# Tuning an antibody interface against MPRIP

The starting design is an antibody Fv, a pair of heavy-chain and light-chain variable domains, set against human myosin phosphatase Rho-interacting protein (MPRIP). Every structure and binding effect here is computed, not measured.

Target sequence: KPIYGGWLLLAPDGTDFDNPVHRSRKWQRRFFILYEHGLLRYALDEMPTTLPQGTINMNQCTDVVDGEGRTGQKFSLCILTPEKEHFIRAETKEIVSGWLEMLMVYPR

Starting design: VH: EVQLVESGGGLVQPGRSLRLSCAASGFTFSSYAMHWVRQAPGKGLEWVSTISGYGYNTYYADSVEGRFTISRDNAKNSLYLQMNSLRAEDTAVYYCAKDYPGDMGYFDSWGQGTLVTVSS VL: DIQMTQSPSSLSASVGDRVTITCRASQSIMSYLAWYQQKPGKAPKLLIYAASTLQSGVPSRFSGSGSGTDFTLTISSLQPEDVATYYCQQFDYWPLTFGQGTKVEIK

Modelled complex:
Amino acid sequence: KPIYGGWLLLAPDGTDFDNPVHRSRKWQRRFFILYEHGLLRYALDEMPTTLPQGTINMNQCTDVVDGEGRTGQKFSLCILTPEKEHFIRAETKEIVSGWLEMLMVYPR
Amino acid sequence: EVQLVESGGGLVQPGRSLRLSCAASGFTFSSYAMHWVRQAPGKGLEWVSTISGYGYNTYYADSVEGRFTISRDNAKNSLYLQMNSLRAEDTAVYYCAKDYPGDMGYFDSWGQGTLVTVSS
Amino acid sequence: DIQMTQSPSSLSASVGDRVTITCRASQSIMSYLAWYQQKPGKAPKLLIYAASTLQSGVPSRFSGSGSGTDFTLTISSLQPEDVATYYCQQFDYWPLTFGQGTKVEIK
Repeated sequence: KPIYGGWLLLAPDGTDFDNPVHRSRKWQRRFFILYEHGLLRYALDEMPTTLPQGTINMNQCTDVVDGEGRTGQKFSLCILTPEKEHFIRAETKEIVSGWLEMLMVYPR
Repeated sequence: EVQLVESGGGLVQPGRSLRLSCAASGFTFSSYAMHWVRQAPGKGLEWVSTISGYGYNTYYADSVEGRFTISRDNAKNSLYLQMNSLRAEDTAVYYCAKDYPGDMGYFDSWGQGTLVTVSS
Repeated sequence: DIQMTQSPSSLSASVGDRVTITCRASQSIMSYLAWYQQKPGKAPKLLIYAASTLQSGVPSRFSGSGSGTDFTLTISSLQPEDVATYYCQQFDYWPLTFGQGTKVEIK
């Protein structure tokens, strides 16, 4: 029941953009799949059977906001959940716009 | 089979320019970040530059920033390094390297290298 | 920049010996570390990534361990074809950085 997918860059777990040293951390490319029941999972390749590196429960998402102010990176989004903030970015404006459209339905 | 073949190295005088090329085959070139890594004679490895799969993100070592420009032509499966204002300390074998899937930042395939010698 | 310090700079061992090479990062890089083998006159070859995962086609006598700042590459039984220089490389931070290398020779 995948409804959207694509390659995005993900900031490593534990990245704190208020710490200037962390602004030089390397973002990692992951293939994201959004499922219709609100699971957003990411893995090293596009195969749905690949063991995921992680997941984001979009049903717990409180906001999806532009990330440039926090991350210093164009085409970035911040996905806010009670557990933590997730930072993603796309290589192009077109890619990030498509993801924003798909993800904005989840915050209340 | 992944293959990376560098070319364009040679002997040049300080202050001059040189353009390196890397011909790639055996993988979907546009899906991977590509890197230049150099090794001065008798010395260790030094990362030089990285370019993202679509070419919009570029990164440089401080020692080359402002002088070197990484680029790629995905239609030709080719990676380039334009090296301007060359210095003696740029003398090295230059390797073209393919990132691991997911653009992790480590290199699962390397070319055989092309030698650049910068000397008066 | 993350400095990667390898130890020893060189070593000499007999065929069959257990060889241990260490790599220390100047700050935590979690498990974002790779090991490469470079034989004389050749390009480097990836051996281990994510600190401990063996690359496909690499002999099982090679293993890696560690996290944070301290990492180890082990060759459980040194073979003649393992004569090479070994490099660690971190990929947590820009710029990407390598250790200075460890040259392994046969006595």

Numbering is sequential along each chain. The heavy-chain CDR-H2 loop meets target Arg89, Glu91 and Thr92, while CDR-H3 lies along target Lys26, Gln28 and Arg29. Light-chain CDR-L3 follows the target from Val21 to Lys26, and CDR-L1 reaches target Pro12 and Gln28. Each mutant is made from, and compared with, the baseline, meaning the best design so far.

## Light-chain L96Y

If we introduce light-chain L96Y, the prediction is looser binding. In CDR-L3, leucine only grazes target Lys26, whereas tyrosine packs against it. Heavy-chain contacts shift too: Gly102 and Met104 pick up target Leu44, and Asp103 gains a salt bridge to target Arg29. The larger ring may disturb the neighboring loop, but the contacts offer no clear reason for the loss. Leucine stays.

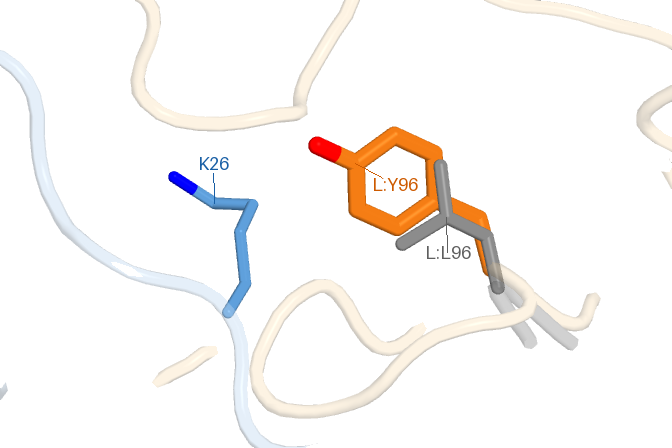
Light-chain L96Y beside target Lys26, with the old side chain in gray, the new one in orange and the target in blue. Each close-up shows one of several predicted models, with close polar atoms joined by dashes; the text goes by what most predictions agree on, which may be fewer bonds.

## Heavy-chain Y54G

With heavy-chain Y54G, predicted target engagement is comparable to the baseline. This CDR-H2 tyrosine rests against target Glu91 and makes a backbone hydrogen bond to it, while glycine hardly reaches it. The ring seems dispensable, though a new salt bridge from heavy-chain Asp103 to target Arg29 may compensate. The baseline is unchanged.

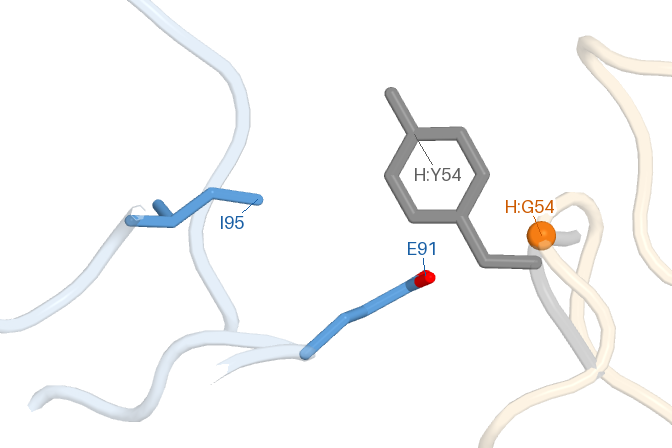
Heavy-chain Y54G with target Glu91 and Ile95.

## Heavy-chain Y54N

Heavy-chain Y54N is predicted to be a wash. Asparagine hydrogen-bonds to target Glu91 in place of the tyrosine's contacts, but heavy-chain Ser31 loses its bond to target Arg29 and heavy-chain Tyr56 leaves target Thr92. Gains and losses may cancel, and the mutation is not kept.

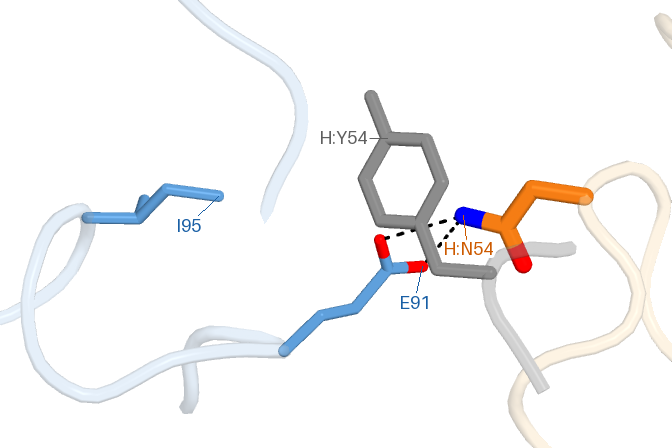
Heavy-chain Y54N with target Glu91 and Ile95.

## Heavy-chain Y54S

With heavy-chain Y54S, the complex is expected to form more readily. Serine gives up the ring's packing and hydrogen-bonds to target Glu91, whose carboxylate is a natural partner for a hydroxyl. Asparagine also bonds there without benefit, so the advantage may lie in making the bond with a more compact side chain. This mutant becomes the baseline.

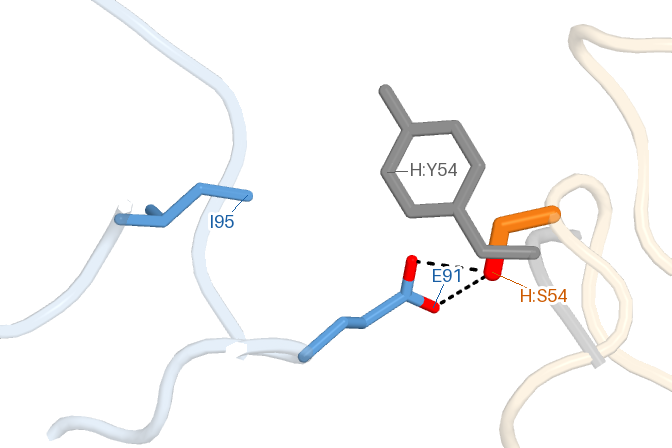
Heavy-chain Y54S with target Glu91 and Ile95.

## Light-chain D92S

The computed verdict on light-chain D92S is strongly affinity-reducing. In CDR-L3, Asp92 forms a salt bridge with target Arg25 and pairs its backbone with that of target Lys26. The serine mutant cannot be placed reliably on the target. Serine could still offer the backbone bond, which points to the lost charge as the likely cause. Aspartate stays.

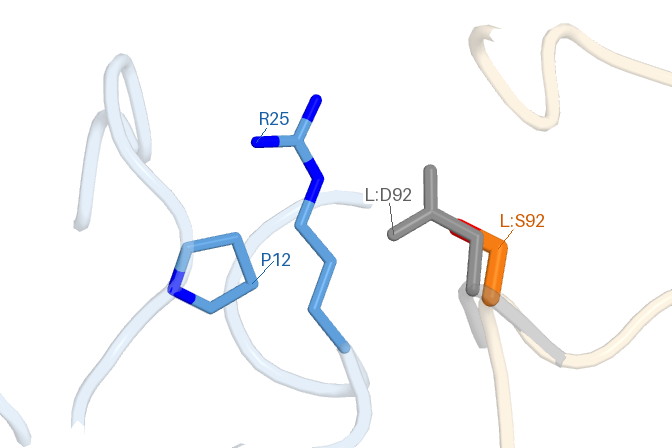
Light-chain D92S with target Pro12 and Arg25.

## Heavy-chain M104D

Introducing heavy-chain M104D leaves predicted affinity about where it is. Aspartate keeps this CDR-H3 position's backbone hydrogen bond to target Lys26 and adds a salt bridge to target Arg30. However, heavy-chain Gly102 loses its backbone pairing with target Arg29, so the short acid may reach its partner at some cost to the loop. The baseline holds.

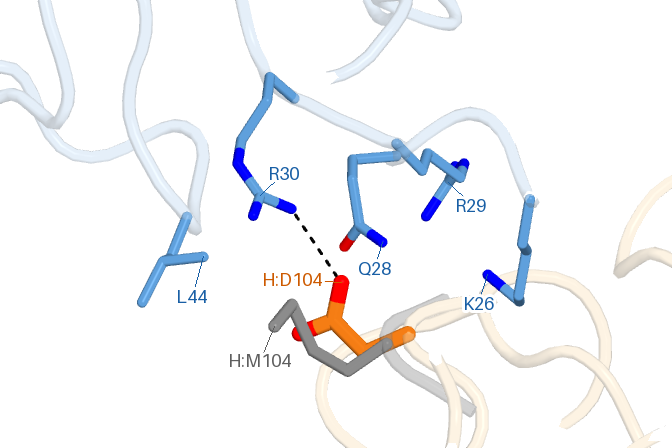
Heavy-chain M104D with target Lys26, Arg29 and Arg30.

## Heavy-chain M104H

If we introduce heavy-chain M104H, we can expect looser binding. Histidine retains the backbone bond to target Lys26 and adds packing against target Leu44, so the contacts alone do not explain the drop. A rigid, mostly neutral ring may fit this basic patch less comfortably than flexible methionine. The mutation is dropped.

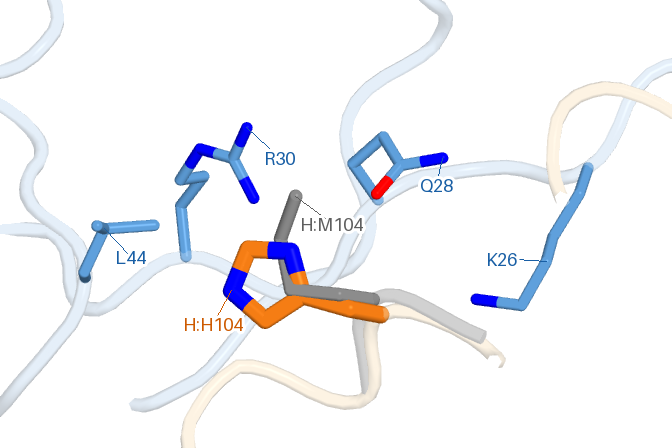
Heavy-chain M104H with target Lys26, Arg30 and Leu44.

## Light-chain Y32E

Light-chain Y32E has little effect on modelled target engagement. In the baseline, this CDR-L1 tyrosine only brushes target Pro12 and Arg25, and glutamate finds no lasting contact. An extra negative charge seems to achieve little without a partner, and tyrosine remains.

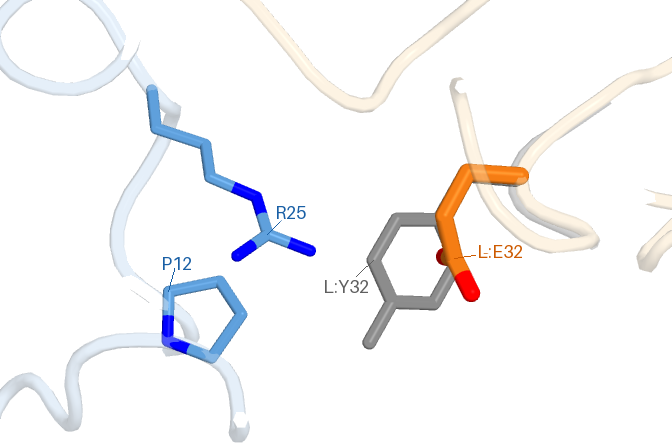
Light-chain Y32E with target Pro12 and Arg25.

## Heavy-chain M104E

Heavy-chain M104E is a predicted improvement. Glutamate preserves the backbone bond to target Lys26 and forms a salt bridge with target Arg30, although heavy-chain Ser31 loses its bond to target Arg29. Aspartate makes the same bridge without a gain, so glutamate's extra methylene may matter: here heavy-chain Gly102 keeps its backbone pairing with target Arg29. M104E joins Y54S in the baseline.

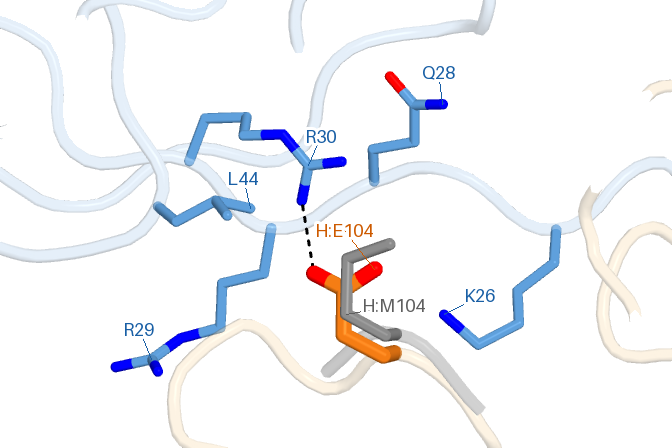
Heavy-chain M104E with target Lys26, Arg29 and Arg30.

## Heavy-chain E104D with light-chain M30E/Y93D

With heavy-chain E104D and light-chain M30E/Y93D together, the complex is predicted to form far less readily, and no dependable binding arrangement emerges. The mutations shorten the acid that meets target Arg30, charge a position that skims target Arg25, and remove a ring lying against target Val21 and Arg25. Losing that ring is a plausible cause, but the effects cannot be separated. None is kept.

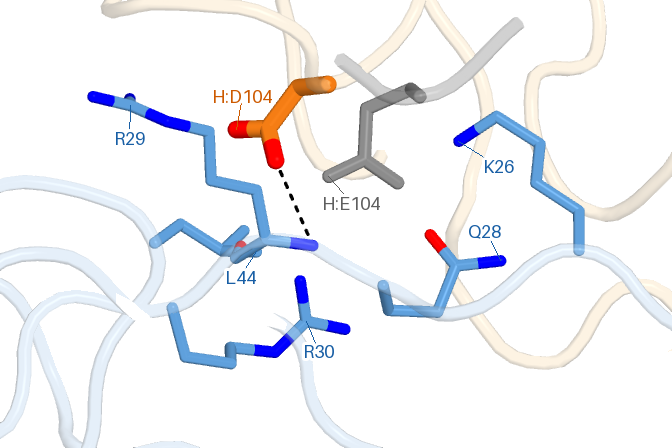
Heavy-chain E104D with target Lys26, Arg29 and Arg30.

## Heavy-chain G102Y with light-chain M30W/F91Y

The combination of heavy-chain G102Y and light-chain M30W/F91Y is computed to be affinity-enhancing. Heavy-chain position 102 trades its backbone bond with target Arg29 for packing against target Trp7. Light-chain Trp30 covers target Asp13 and Gly14, where methionine only grazes target Arg25. Light-chain position 91 has marginal contact with target Lys26 either way.

Target Lys26 also gains a salt bridge to heavy-chain Asp103 and loses its bond to the backbone of heavy-chain Glu104. Broader aromatic coverage could explain the gain, though no single mutation can be credited. All three enter the baseline.

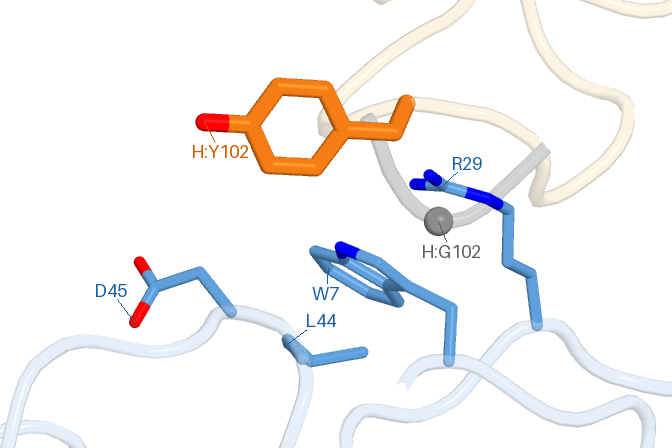
Heavy-chain G102Y with target Trp7, Arg29, Leu44 and Asp45.

## Heavy-chain N57Q

Introducing heavy-chain N57Q keeps predicted affinity roughly level. In CDR-H2, asparagine scarcely meets target Glu91, while the longer glutamine hydrogen-bonds to target Arg89. Such a bond may do little more than replace one to water. The baseline is unchanged.

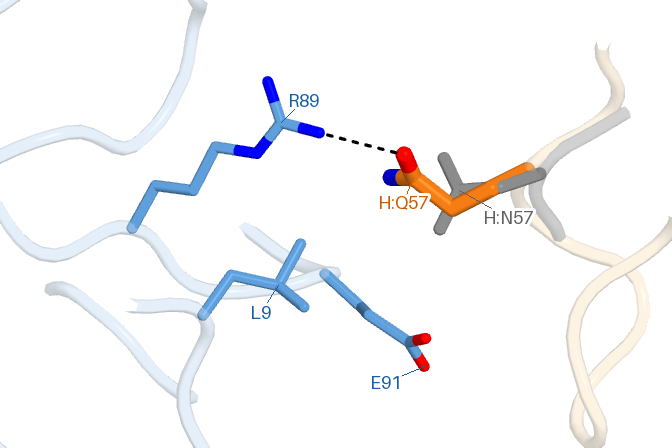
Heavy-chain N57Q with target Leu9, Arg89 and Glu91.

## Heavy-chain Y102G/D103K

If we introduce heavy-chain Y102G/D103K, the prediction is much looser binding, with no trustworthy placement on the target. Glycine removes the ring that meets target Trp7. Lysine replaces an acid that pairs with target Lys26 and lies against target Arg29. Lost packing and charge repulsion may both contribute, and the pair is discarded.

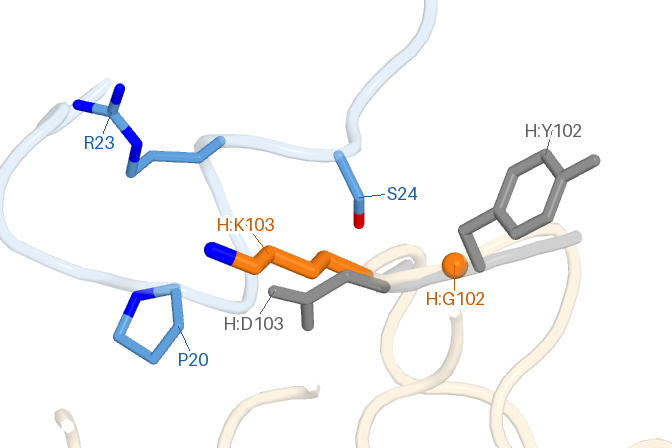
Heavy-chain Y102G/D103K with target Pro20, Arg23 and Ser24, the old binder overlaid on the new pose.

## Light-chain Q27M

For light-chain Q27M, computed target engagement is comparable to the baseline. Methionine in CDR-L1 settles against target Val21, which glutamine only skims, while light-chain Tyr93 loses its packing with target Ser24. The hydrophobic match is reasonable but perhaps too peripheral to matter. Glutamine stays.

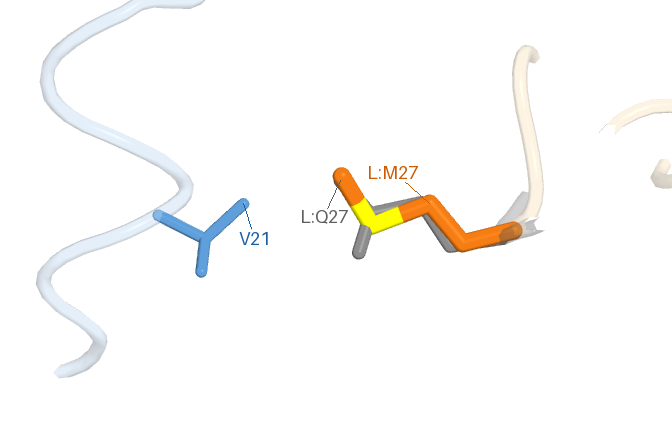
Light-chain Q27M with target Val21.

## Heavy-chain Y102G/E104K

Heavy-chain Y102G/E104K is predicted to be a severe impairment, leaving the antibody's position on the target uncertain. The ring against target Trp7 goes again, and a positive side chain replaces the acid paired with target Arg30. Repulsion is plausible, but both lysine mutants also carry Y102G, so neither isolates the charge reversal. The baseline holds.

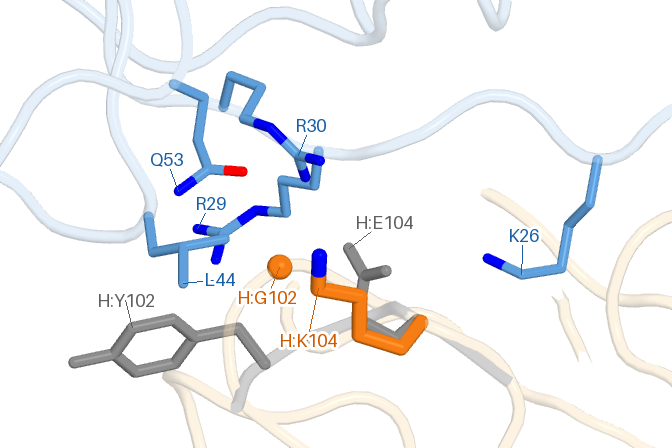
Heavy-chain Y102G/E104K with target Lys26, Arg29 and Arg30, the old binder overlaid on the new pose.

## Heavy-chain N57E

With heavy-chain N57E, the complex is expected to form more readily. Where asparagine makes almost no contact, glutamate forms a salt bridge with target Arg89 and packs against target Glu91, despite their like charges. Heavy-chain Ser52 also regains its hydrogen bond to target Glu91, and heavy-chain Tyr102 picks up target Asp45. The similarly sized glutamine reaches the same arginine without benefit, suggesting that charge makes the difference. N57E is carried forward.

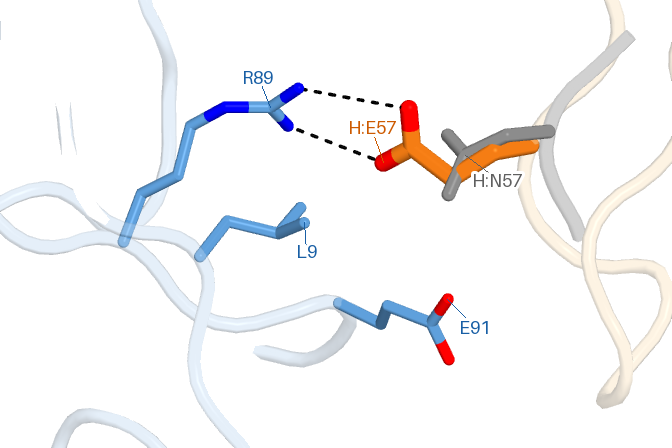
Heavy-chain N57E with target Leu9, Arg89 and Glu91.

## Heavy-chain S52Y/P101V/E104Q

The computed verdict on heavy-chain S52Y/P101V/E104Q is strongly affinity-reducing. Tyrosine at 52 swaps a hydrogen bond to target Glu91 for packing against target Leu9. Valine at 101 keeps proline's contact with target Leu44 and adds target Trp7 and Asp45. Glutamine at 104 replaces the salt bridge to target Arg30 with a hydrogen bond, and also bonds to the backbone of target Arg29.

The added contacts do not rescue the mutant. Lost charge, crowding in CDR-H2 or a floppier CDR-H3 could each be responsible, and none of these mutations is kept.

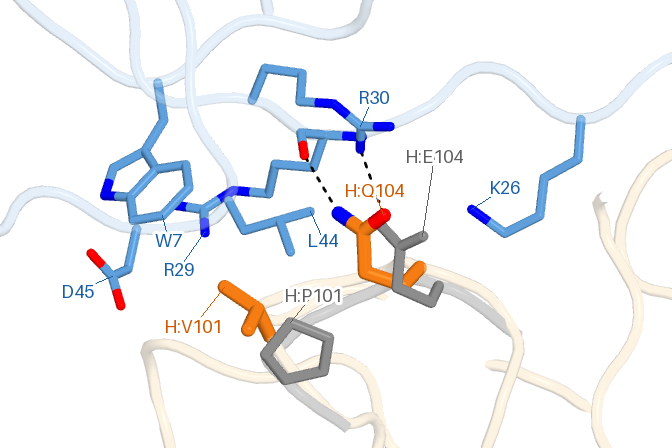
Heavy-chain P101V/E104Q with target Trp7, Arg29, Arg30, Leu44 and Asp45.

## The resulting design

The best design of the series carries heavy-chain Y54S/N57E/G102Y/M104E and light-chain M30W/F91Y. It is predicted to bind far better than the start, and its interface is modelled with confidence.

Final design: VH: EVQLVESGGGLVQPGRSLRLSCAASGFTFSSYAMHWVRQAPGKGLEWVSTISGSGYETYYADSVEGRFTISRDNAKNSLYLQMNSLRAEDTAVYYCAKDYPYDEGYFDSWGQGTLVTVSS VL: DIQMTQSPSSLSASVGDRVTITCRASQSIWSYLAWYQQKPGKAPKLLIYAASTLQSGVPSRFSGSGSGTDFTLTISSLQPEDVATYYCQQYDYWPLTFGQGTKVEIK

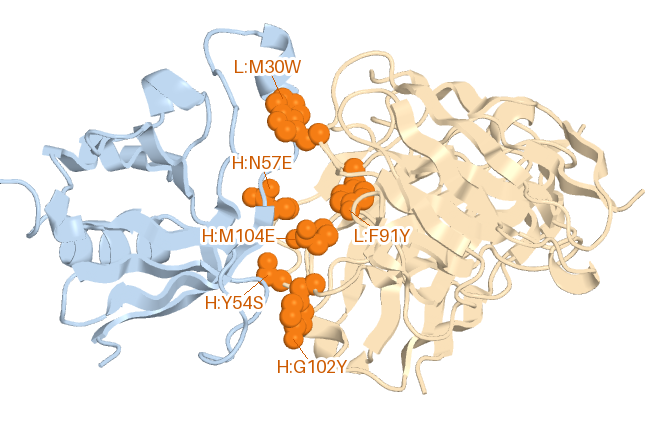
The whole final complex, with the target in pale blue, the binder in pale orange and side chains that differ from the start as orange spheres.

## What MPRIP wants from a binder

The predictions favor acids placed directly against the target's basic residues. Light-chain Asp92 pairs with target Arg25, heavy-chain Asp103 with target Lys26 and Arg29, heavy-chain Glu104 with target Arg30, and heavy-chain Glu57 with target Arg89. Both reach and charge appear to count, since glutamate helps where aspartate at heavy-chain 104 and glutamine at heavy-chain 57 do not.

Around target Glu91, the favored design uses small hydroxyl side chains, heavy-chain Ser52 and Ser54. Aromatics supply much of the packing: heavy-chain Tyr102 against target Trp7, light-chain Trp30 against target Gly14, and light-chain Tyr93 and Trp94 along the stretch from target Val21 to Lys26. Their individual contributions remain unresolved.

The predictions argue against removing the charge of light-chain Asp92, or placing tyrosine at light-chain 96 or histidine at heavy-chain 104. They also disfavor combinations that strip away contacting aromatics, or that neutralize or reverse the CDR-H3 acids. Extra contacts or an unpaired charge do not reliably improve predicted binding, so the better bet is a side chain whose length and chemistry match a specific partner on the target.